Biochemist: The target is a GCN5-related N-acetyltransferase from Pseudomonadota, with this sequence: MLKPFVPAVAEWQRDEYLLSSDPQKIDIAWVHGQISEHSYWAQGQTLEMTERSLAASMTFGIYYQQQQVGFGRLITDYSRFAYLSDVMIDAAHRGKGLGRWFAASIIHHPELKTIKRWMLATDDAHDVYRRAGWKPVAQPERLMEFIPTPPEDRTP

The starting design is a 70-residue minibinder: SADDVIRKMMRQARRFIRKNPKDKSSIYRYSQYAFKRLLRNAKGMGVSKKNPVLKEGKKLFRRLLKKYKQ

A model of the two together, with the target as the first chain:
């Protein structure tokens, strides 16, 4: 039987902010509220969908005085590939470089050193990720996607 | 402030209920997560057990948990 990999918690400190991969620190209610407010990929997301996504992801939180003020999650096998999703910073804490700090820090997680490719999609934060060392995909023509037909368009 | 953090948590809970009024199971689980977080945030911010805003938040979540208990 294959044993699940459980990565050790890694933490980073910047001024009064803690970035932590400890899943027990995640404010699930806050995360759900933030995710469900995204317009194009989280529209109609239920709490059950959030619970499933978080349980299947490597999660990161940013904390100020124990309050969660940032979030991101990796869809990953911990070995070869990681997709960074749902990166969010609380509006009251934006403009402080937290997004850049997040993106720059997590790629150095000591238990993720074998990952060959980190990916994300962003509409408007390209400069944030570029300054953190991320680059546009060199060969986008190598990526294929399938967009399923919504259930309401299917006949019984 | 600590009071503002707690008030924001209560507003978020009320918003969740407004958006999911018929999903009783989700309201219950949301309230469990939010109540646990309320207690953790209050401890981390050093909020007095007698703080009126904290008492109000506890009352809200205890009521929700009782009302929507599975």
């Amino acid at each position: 039987m294959l044993k699940p990999f459980v990565p050790a918690v890694a933490e980073w400190q910047r001024d009064e902010y803690l970035l932590s991969s400890d899943p027990q620190k995640i404010d699930i209610a806050w995360v759900h509220g933030q995710i469900s407010e995204h317009s194009y990929w989280a529209q109609g997301q239920t709490l059950e969908m959030t619970e499933r996504s978080l349980a299947a992801s490597m999660t990161f939180g940013i904390y100020y005085q124990q309050q969660q003020v940032g979030f991101g999650r990796l869809i990953t096998d911990y070995s070869r590939f990681a997709y960074l999703s749902d990166v969010m910073i609380d509006a009251a804490h934006r403009g402080k470089g937290l997004g850049r700090w997040f993106a720059a820090s997590i790629i150095h997680h000591p238990e993720l050193k074998t990952i060959k490719r980190w990916m994300l999609a962003t509409d408007d934060a390209h400069d944030v990720y570029r300054r953190a060392g991320w680059k546009p995909v060199a060969q986008p023509e190598r990526l294929m996607e399938f967009i399923p037909t919504p259930p309401e368009d299917r006949t019984p | 402030s600590a009071d503002d953090v707690i008030r924001k948590m209560m507003r978020q809970a009320r918003r969740f209920i407004r958006k999911n009024p018929k999903d009783k199971s989700s309201i219950y689980r949301y309230s469990q997560y939010a109540f646990k977080r309320l207690l953790r945030n209050a401890k981390g911010m050093g909020v007095s057990k007698k703080n009126p805003v904290l008492k109000e938040g506890k009352k809200l979540f205890r009521r929700l948990l009782k009302k929507y208990k599975q």

Where do they meet?

Structural biologist: The binder's first two helices face a mostly helical patch of the target. It includes nonpolar I28, A29 and L47, acidic D27, E37 and E51, and H32, along with Q66 in a loop and Q67 in a strand. Every structure and every gain, loss or tie I describe is computed rather than measured. Each variant is made from, and compared with, the best design so far, which I call the reference.

Biochemist: Binder R29, on helix 2, packs against target E51 and forms a salt bridge with it. Does R29M make a weaker binder?

Structural biologist: Yes, it is predicted to be much weaker, and no reliable binding arrangement emerges. Methionine is long and flexible but uncharged, so the lost salt bridge is the likely cause.

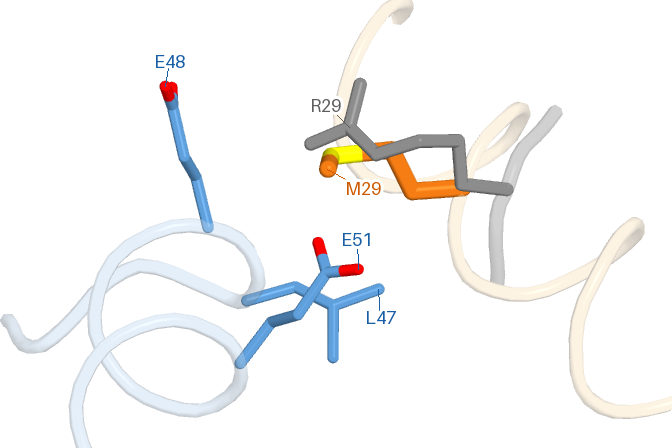
R29M near target L47, E48 and E51, with the old side chain gray, the new one orange and target residues blue. In every panel, a dashed line is a polar contact in that particular model; some don't hold up in repeat predictions, and the text doesn't count them.

Biochemist: Binder S26, on helix 2, rests against target L47. Does S26M bind more tightly or more loosely?

Structural biologist: Far more loosely, by prediction, and its placement on the target is uncertain. There may be too little room beside L47 for the longer side chain.

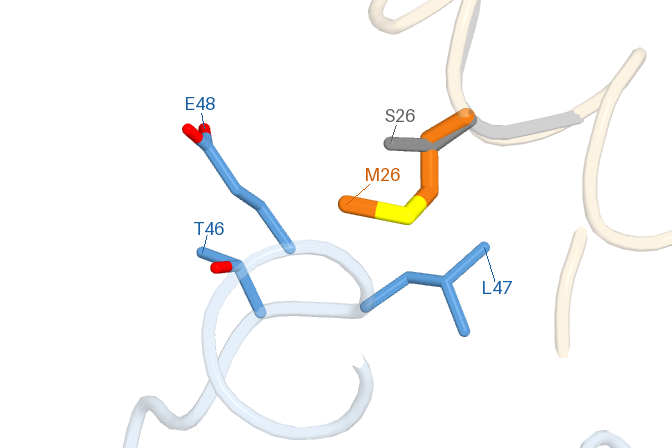
S26M, overlaid on the earlier design's pose, with target T46, L47 and E48.

Biochemist: Would R29E, at the arginine paired with target E51, disrupt binding?

Structural biologist: Yes, modelled binding is badly disrupted, with no convincing complex. Reversing the charge probably turns attraction to E51 into repulsion.

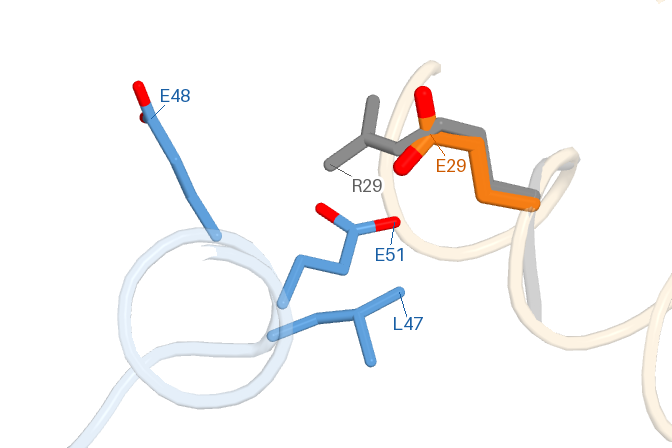
R29E, overlaid on the earlier design's pose, with target L47, E48 and E51.

Biochemist: Binder F16, on helix 1, lies against target H32 and L47. Does F16V weaken binding?

Structural biologist: No, it is predicted to be about equivalent, so the reference stays. Valine only grazes target H32, G33 and S36. Binder Q12 gains contacts with target G33 and E37, and binder K19 with the S36 backbone, while binder R37 loses its hydrogen bonds to the target backbone. These shifts may cancel out.

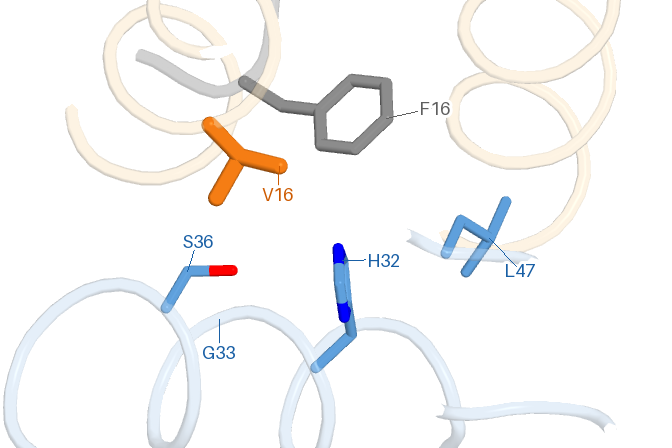
F16V with target H32, G33, S36 and L47.

Biochemist: Binder R15, on helix 1, forms a salt bridge with target E37. Is R15P tighter or looser than the reference?

Structural biologist: Looser, in the prediction. Proline makes no lasting target contact, and the contacts of binder R37 and R40 shift. Besides giving up E37, it probably distorts the helix, since it lacks a backbone amide hydrogen.

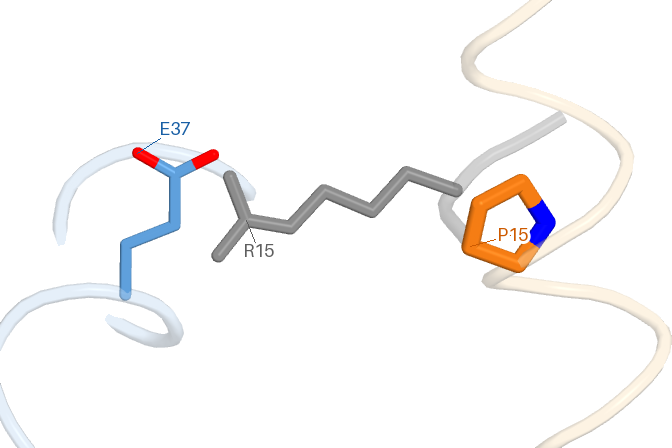
R15P with target E37.

Biochemist: Would R15W, replacing that same partner of target E37, disrupt binding?

Structural biologist: No, computed binding looks undisturbed, and the reference keeps R15. Tryptophan lies against E37 and hydrogen-bonds to it, which suggests that a neutral contact can stand in for this salt bridge.

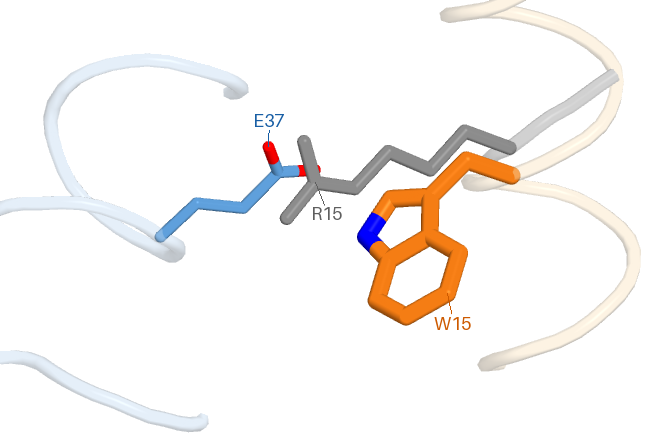
R15W with target E37.

Biochemist: Does R29Y, at the salt bridge to target E51, make a weaker binder?

Structural biologist: Yes, predicted binding is far weaker, with no dependable pose. Tyrosine can donate a hydrogen bond, but that apparently cannot replace the positive charge here.

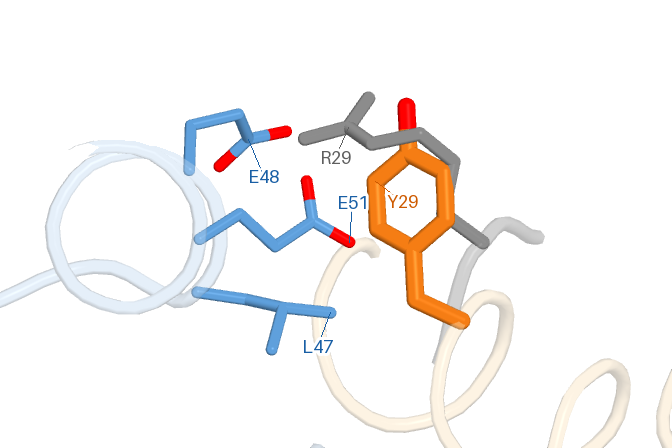
R29Y with target L47, E48 and E51.

Biochemist: Binder M9, on helix 1, has no consistent contact with the target. Does M9R bind more tightly or more loosely?

Structural biologist: More tightly, by prediction, and it becomes the reference. R9 forms a salt bridge with target D27, while binder R37 trades a backbone hydrogen bond from target Q66 to I26. The gain plausibly comes from giving an idle position a charge partner.

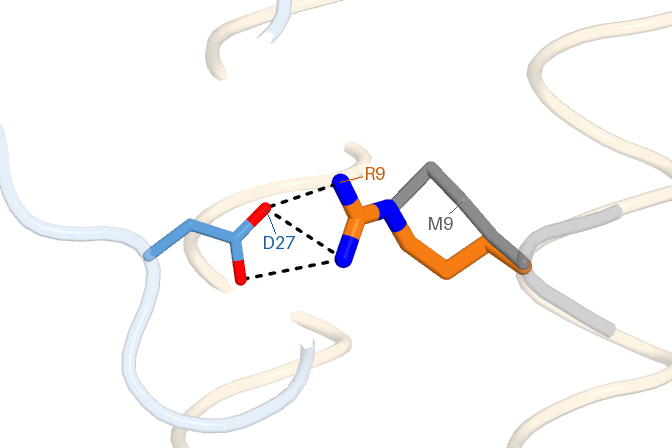
M9R with target D27.

Biochemist: Binder Q12, on helix 1, just brushes target E37. Would Q12D disrupt binding?

Structural biologist: No, it enhances predicted binding, so the reference now carries M9R and Q12D. Aspartate makes no persistent contact with the target, and the contacts leave this gain unexplained.

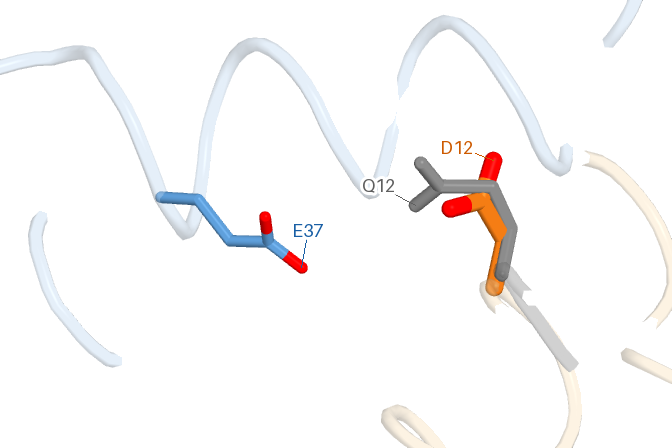
Q12D with target E37.

Biochemist: Binder R29 still pairs with target E51 in this reference. Does R29S weaken binding?

Structural biologist: Yes, the expected loss is large, and the binder cannot be placed with confidence. Serine has neither the charge nor the reach that the pairing seems to need.

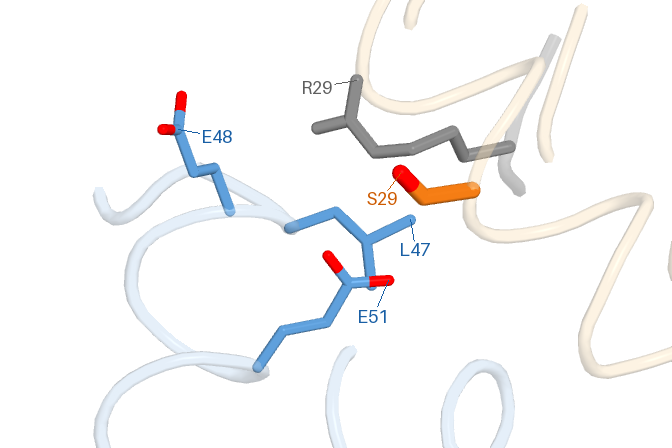
R29S with target L47, E48 and E51.

Biochemist: Is R29I, at the same contact with target E51, tighter or looser?

Structural biologist: Much looser, as modelled. Isoleucine settles against target L47 instead of E51, and binder Y33 loses its own L47 contact. Binder N41 gains a hydrogen bond to the target's Q66 backbone, apparently too little to offset the missing salt bridge.

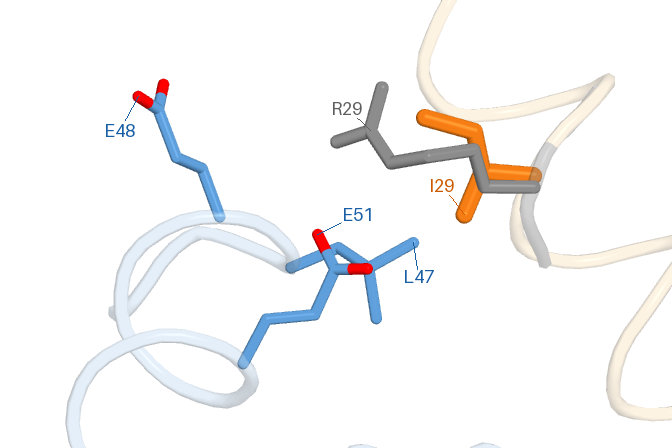
R29I with target L47, E48 and E51.

Biochemist: Binder A34, on helix 2, lightly touches target A29. Would A34V disrupt binding?

Structural biologist: No, predicted binding is about the same, and the swap is not carried forward. Valine also only skims A29, so its extra bulk seems to add no useful packing.

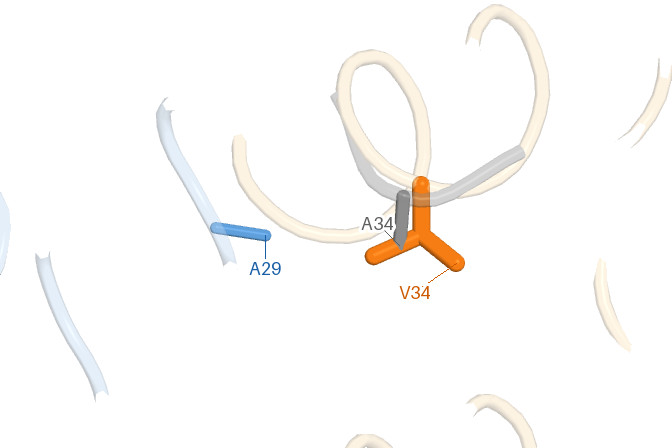
A34V with target A29.

Biochemist: Binder K19, on helix 1, has a salt bridge to target E37 in the current reference. Does K19L make a weaker binder?

Structural biologist: Not weaker, just comparable in the prediction, so K19 stays. Leucine rests against E37 without a charge pair. Perhaps that packing compensates, or the bridge contributes little.

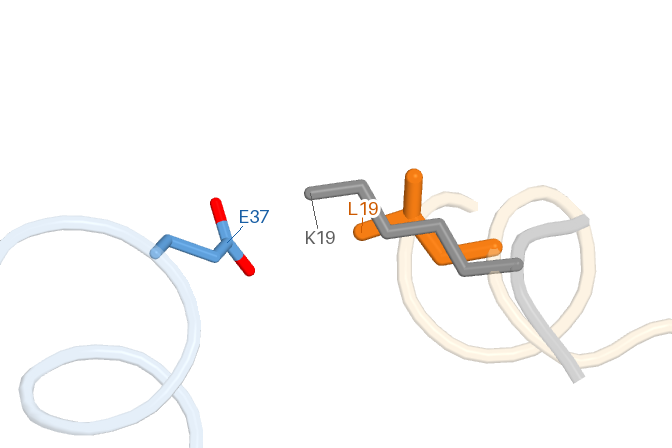
K19L with target E37.

Biochemist: Binder Y33, on helix 2, sits against target I28, L47 and E51, and hydrogen-bonds to E51. Does Y33L bind more tightly or more loosely?

Structural biologist: More loosely, by prediction. Leucine keeps I28 and L47 but loses E51, and binder R29 takes over from S26 against target L47. Tyrosine's advantage is probably that its ring covers the nonpolar patch while its hydroxyl reaches the acid.

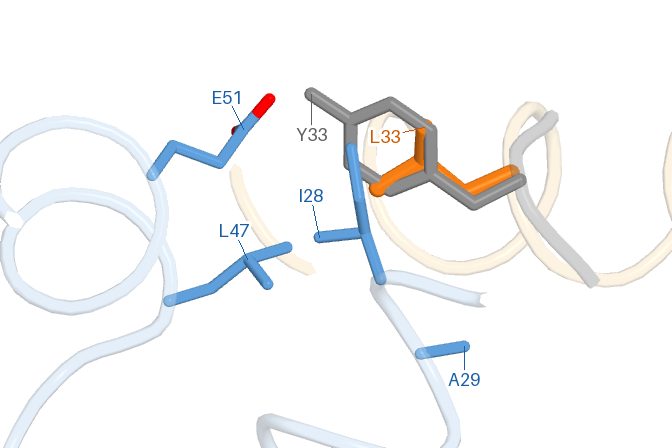
Y33L with target I28, A29, L47 and E51.

Biochemist: Would R29L disrupt binding, given that the arginine both packs and pairs with target E51?

Structural biologist: Yes, modelled binding falls sharply. Leucine touches target L47 and E51, while binder S26 and Y33 both lose L47. Since contact with E51 survives, packing alone appears insufficient without the charge.

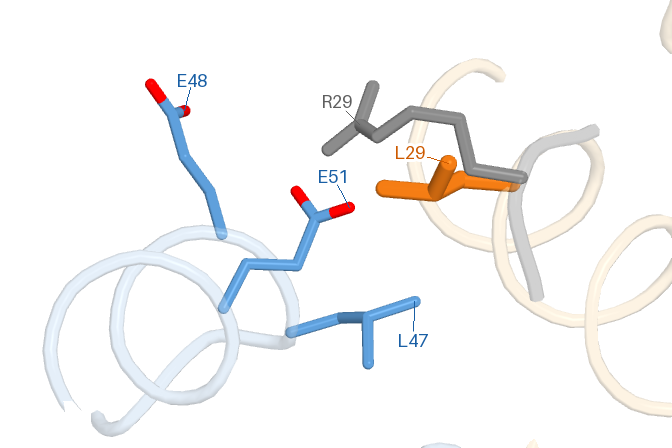
R29L with target L47, E48 and E51.

Biochemist: Does R29H, again opposite target E51, make a weaker binder?

Structural biologist: Yes, it is expected to be far weaker, and no trustworthy pose emerges. Histidine is shorter than arginine and mostly uncharged at neutral pH, so it probably cannot sustain the salt bridge.

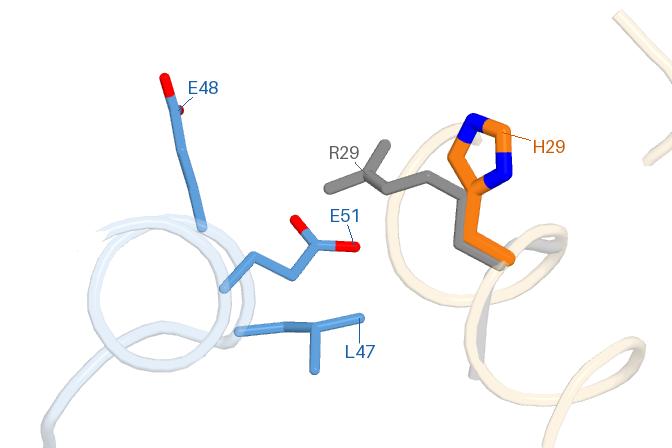
R29H, overlaid on the earlier design's pose, with target L47, E48 and E51.

Biochemist: Binder F16 rests on target H32 and L47. Is F16N tighter or looser than the reference?

Structural biologist: Far looser, in the prediction, with no well-defined complex. Valine is tolerated here, albeit in an earlier reference, so nonpolar character may matter more than the ring. Asparagine is polar and also less suited to a helix than phenylalanine.

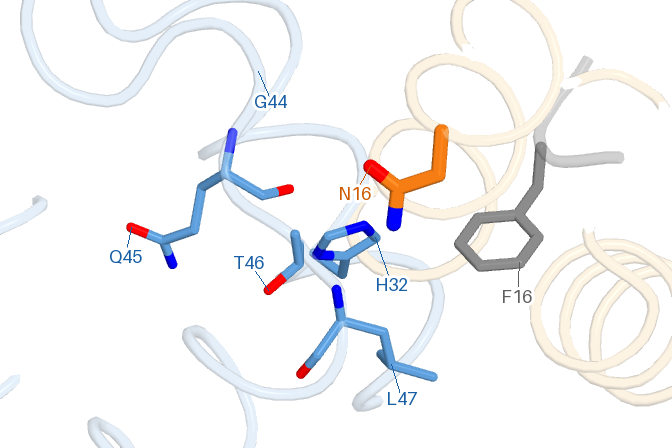
F16N, overlaid on the earlier design's pose, with target H32, G44, Q45, T46 and L47.

Biochemist: Would K19R, at the lysine that pairs with target E37, disrupt binding?

Structural biologist: No, computed binding looks undisturbed, and the reference stands. Arginine leans on E37 without forming a salt bridge. Together with K19L, that suggests this bridge is dispensable.

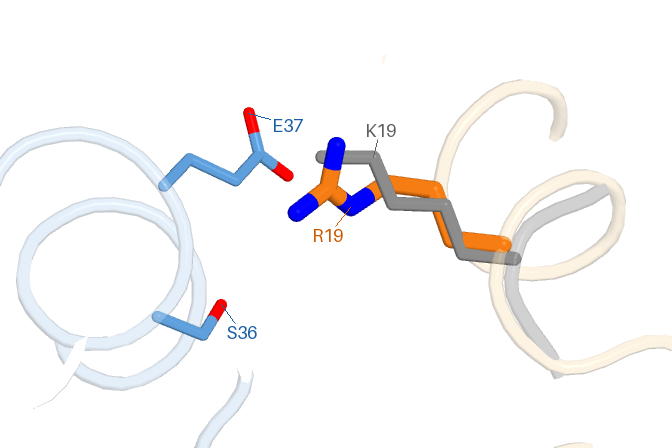
K19R with target S36 and E37.

Biochemist: Binder R37, on helix 2, packs against target D27, forms a salt bridge with it and hydrogen-bonds to the target's K25 backbone. Does R37A weaken binding?

Structural biologist: It is predicted to be stronger, in fact, and becomes the reference. Alanine still touches D27. Binder R40 gains packing and a backbone hydrogen bond with target K25, and binder N41 bonds to the target's Q66 backbone. The small side chain may let these neighbours settle closer, while binder R9 still supplies a charge partner for D27.

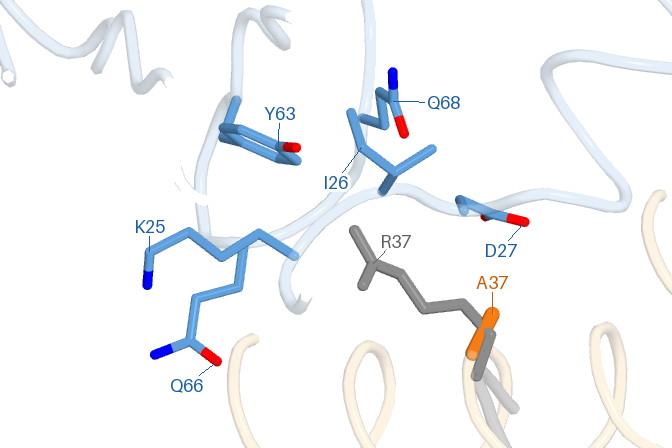
R37A with target K25, I26, D27 and Q66.

Biochemist: Which design is best overall?

Structural biologist: The one carrying M9R, Q12D and R37A. It is predicted to bind far better than the start, with a confidently modelled interface. Its sequence is: SADDVIRKRMRDARRFIRKNPKDKSSIYRYSQYAFKALLRNAKGMGVSKKNPVLKEGKKLFRRLLKKYKQ

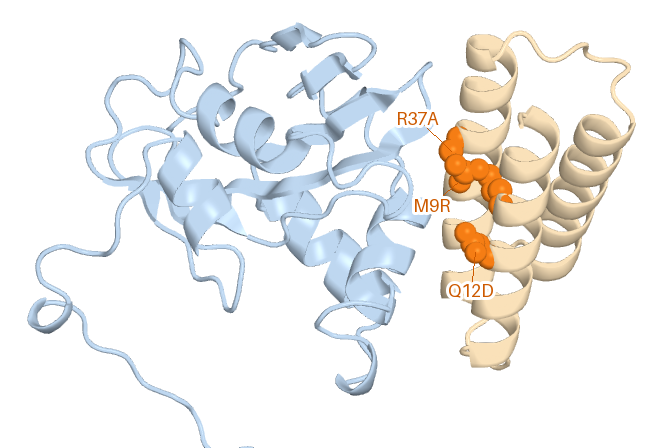
The final complex, with the target pale blue, the binder pale orange and the side chains changed by M9R, Q12D and R37A as orange spheres.

Biochemist: What does this target want from a binder?

Structural biologist: Above all, the predictions favor arginine at binder position 29, paired with target E51. Every replacement tried fares far worse, though lysine is untested. Around target L47, they favor tyrosine at binder position 33, which also reaches I28 and E51, a small residue such as serine at 26, and a nonpolar side chain at 16, beside target H32.

Near target D27, they favor arginine at binder position 9 and alanine at 37, with binder R40 and N41 hydrogen-bonding to the target backbone. Aspartate at 12 is favored for reasons that remain unclear. Binder positions 15 and 19 accept other side chains that keep contact with target E37, and 34 takes alanine or valine.

The swaps to avoid are those that remove the positive charge at 29, or put methionine at 26, asparagine at 16, leucine at 33 or proline at 15. Each salt bridge needs judging separately: in these predictions the one to target E51 looks essential, those to E37 can be replaced individually, and D27 is better served by binder R9 alone than by R9 and R37 together.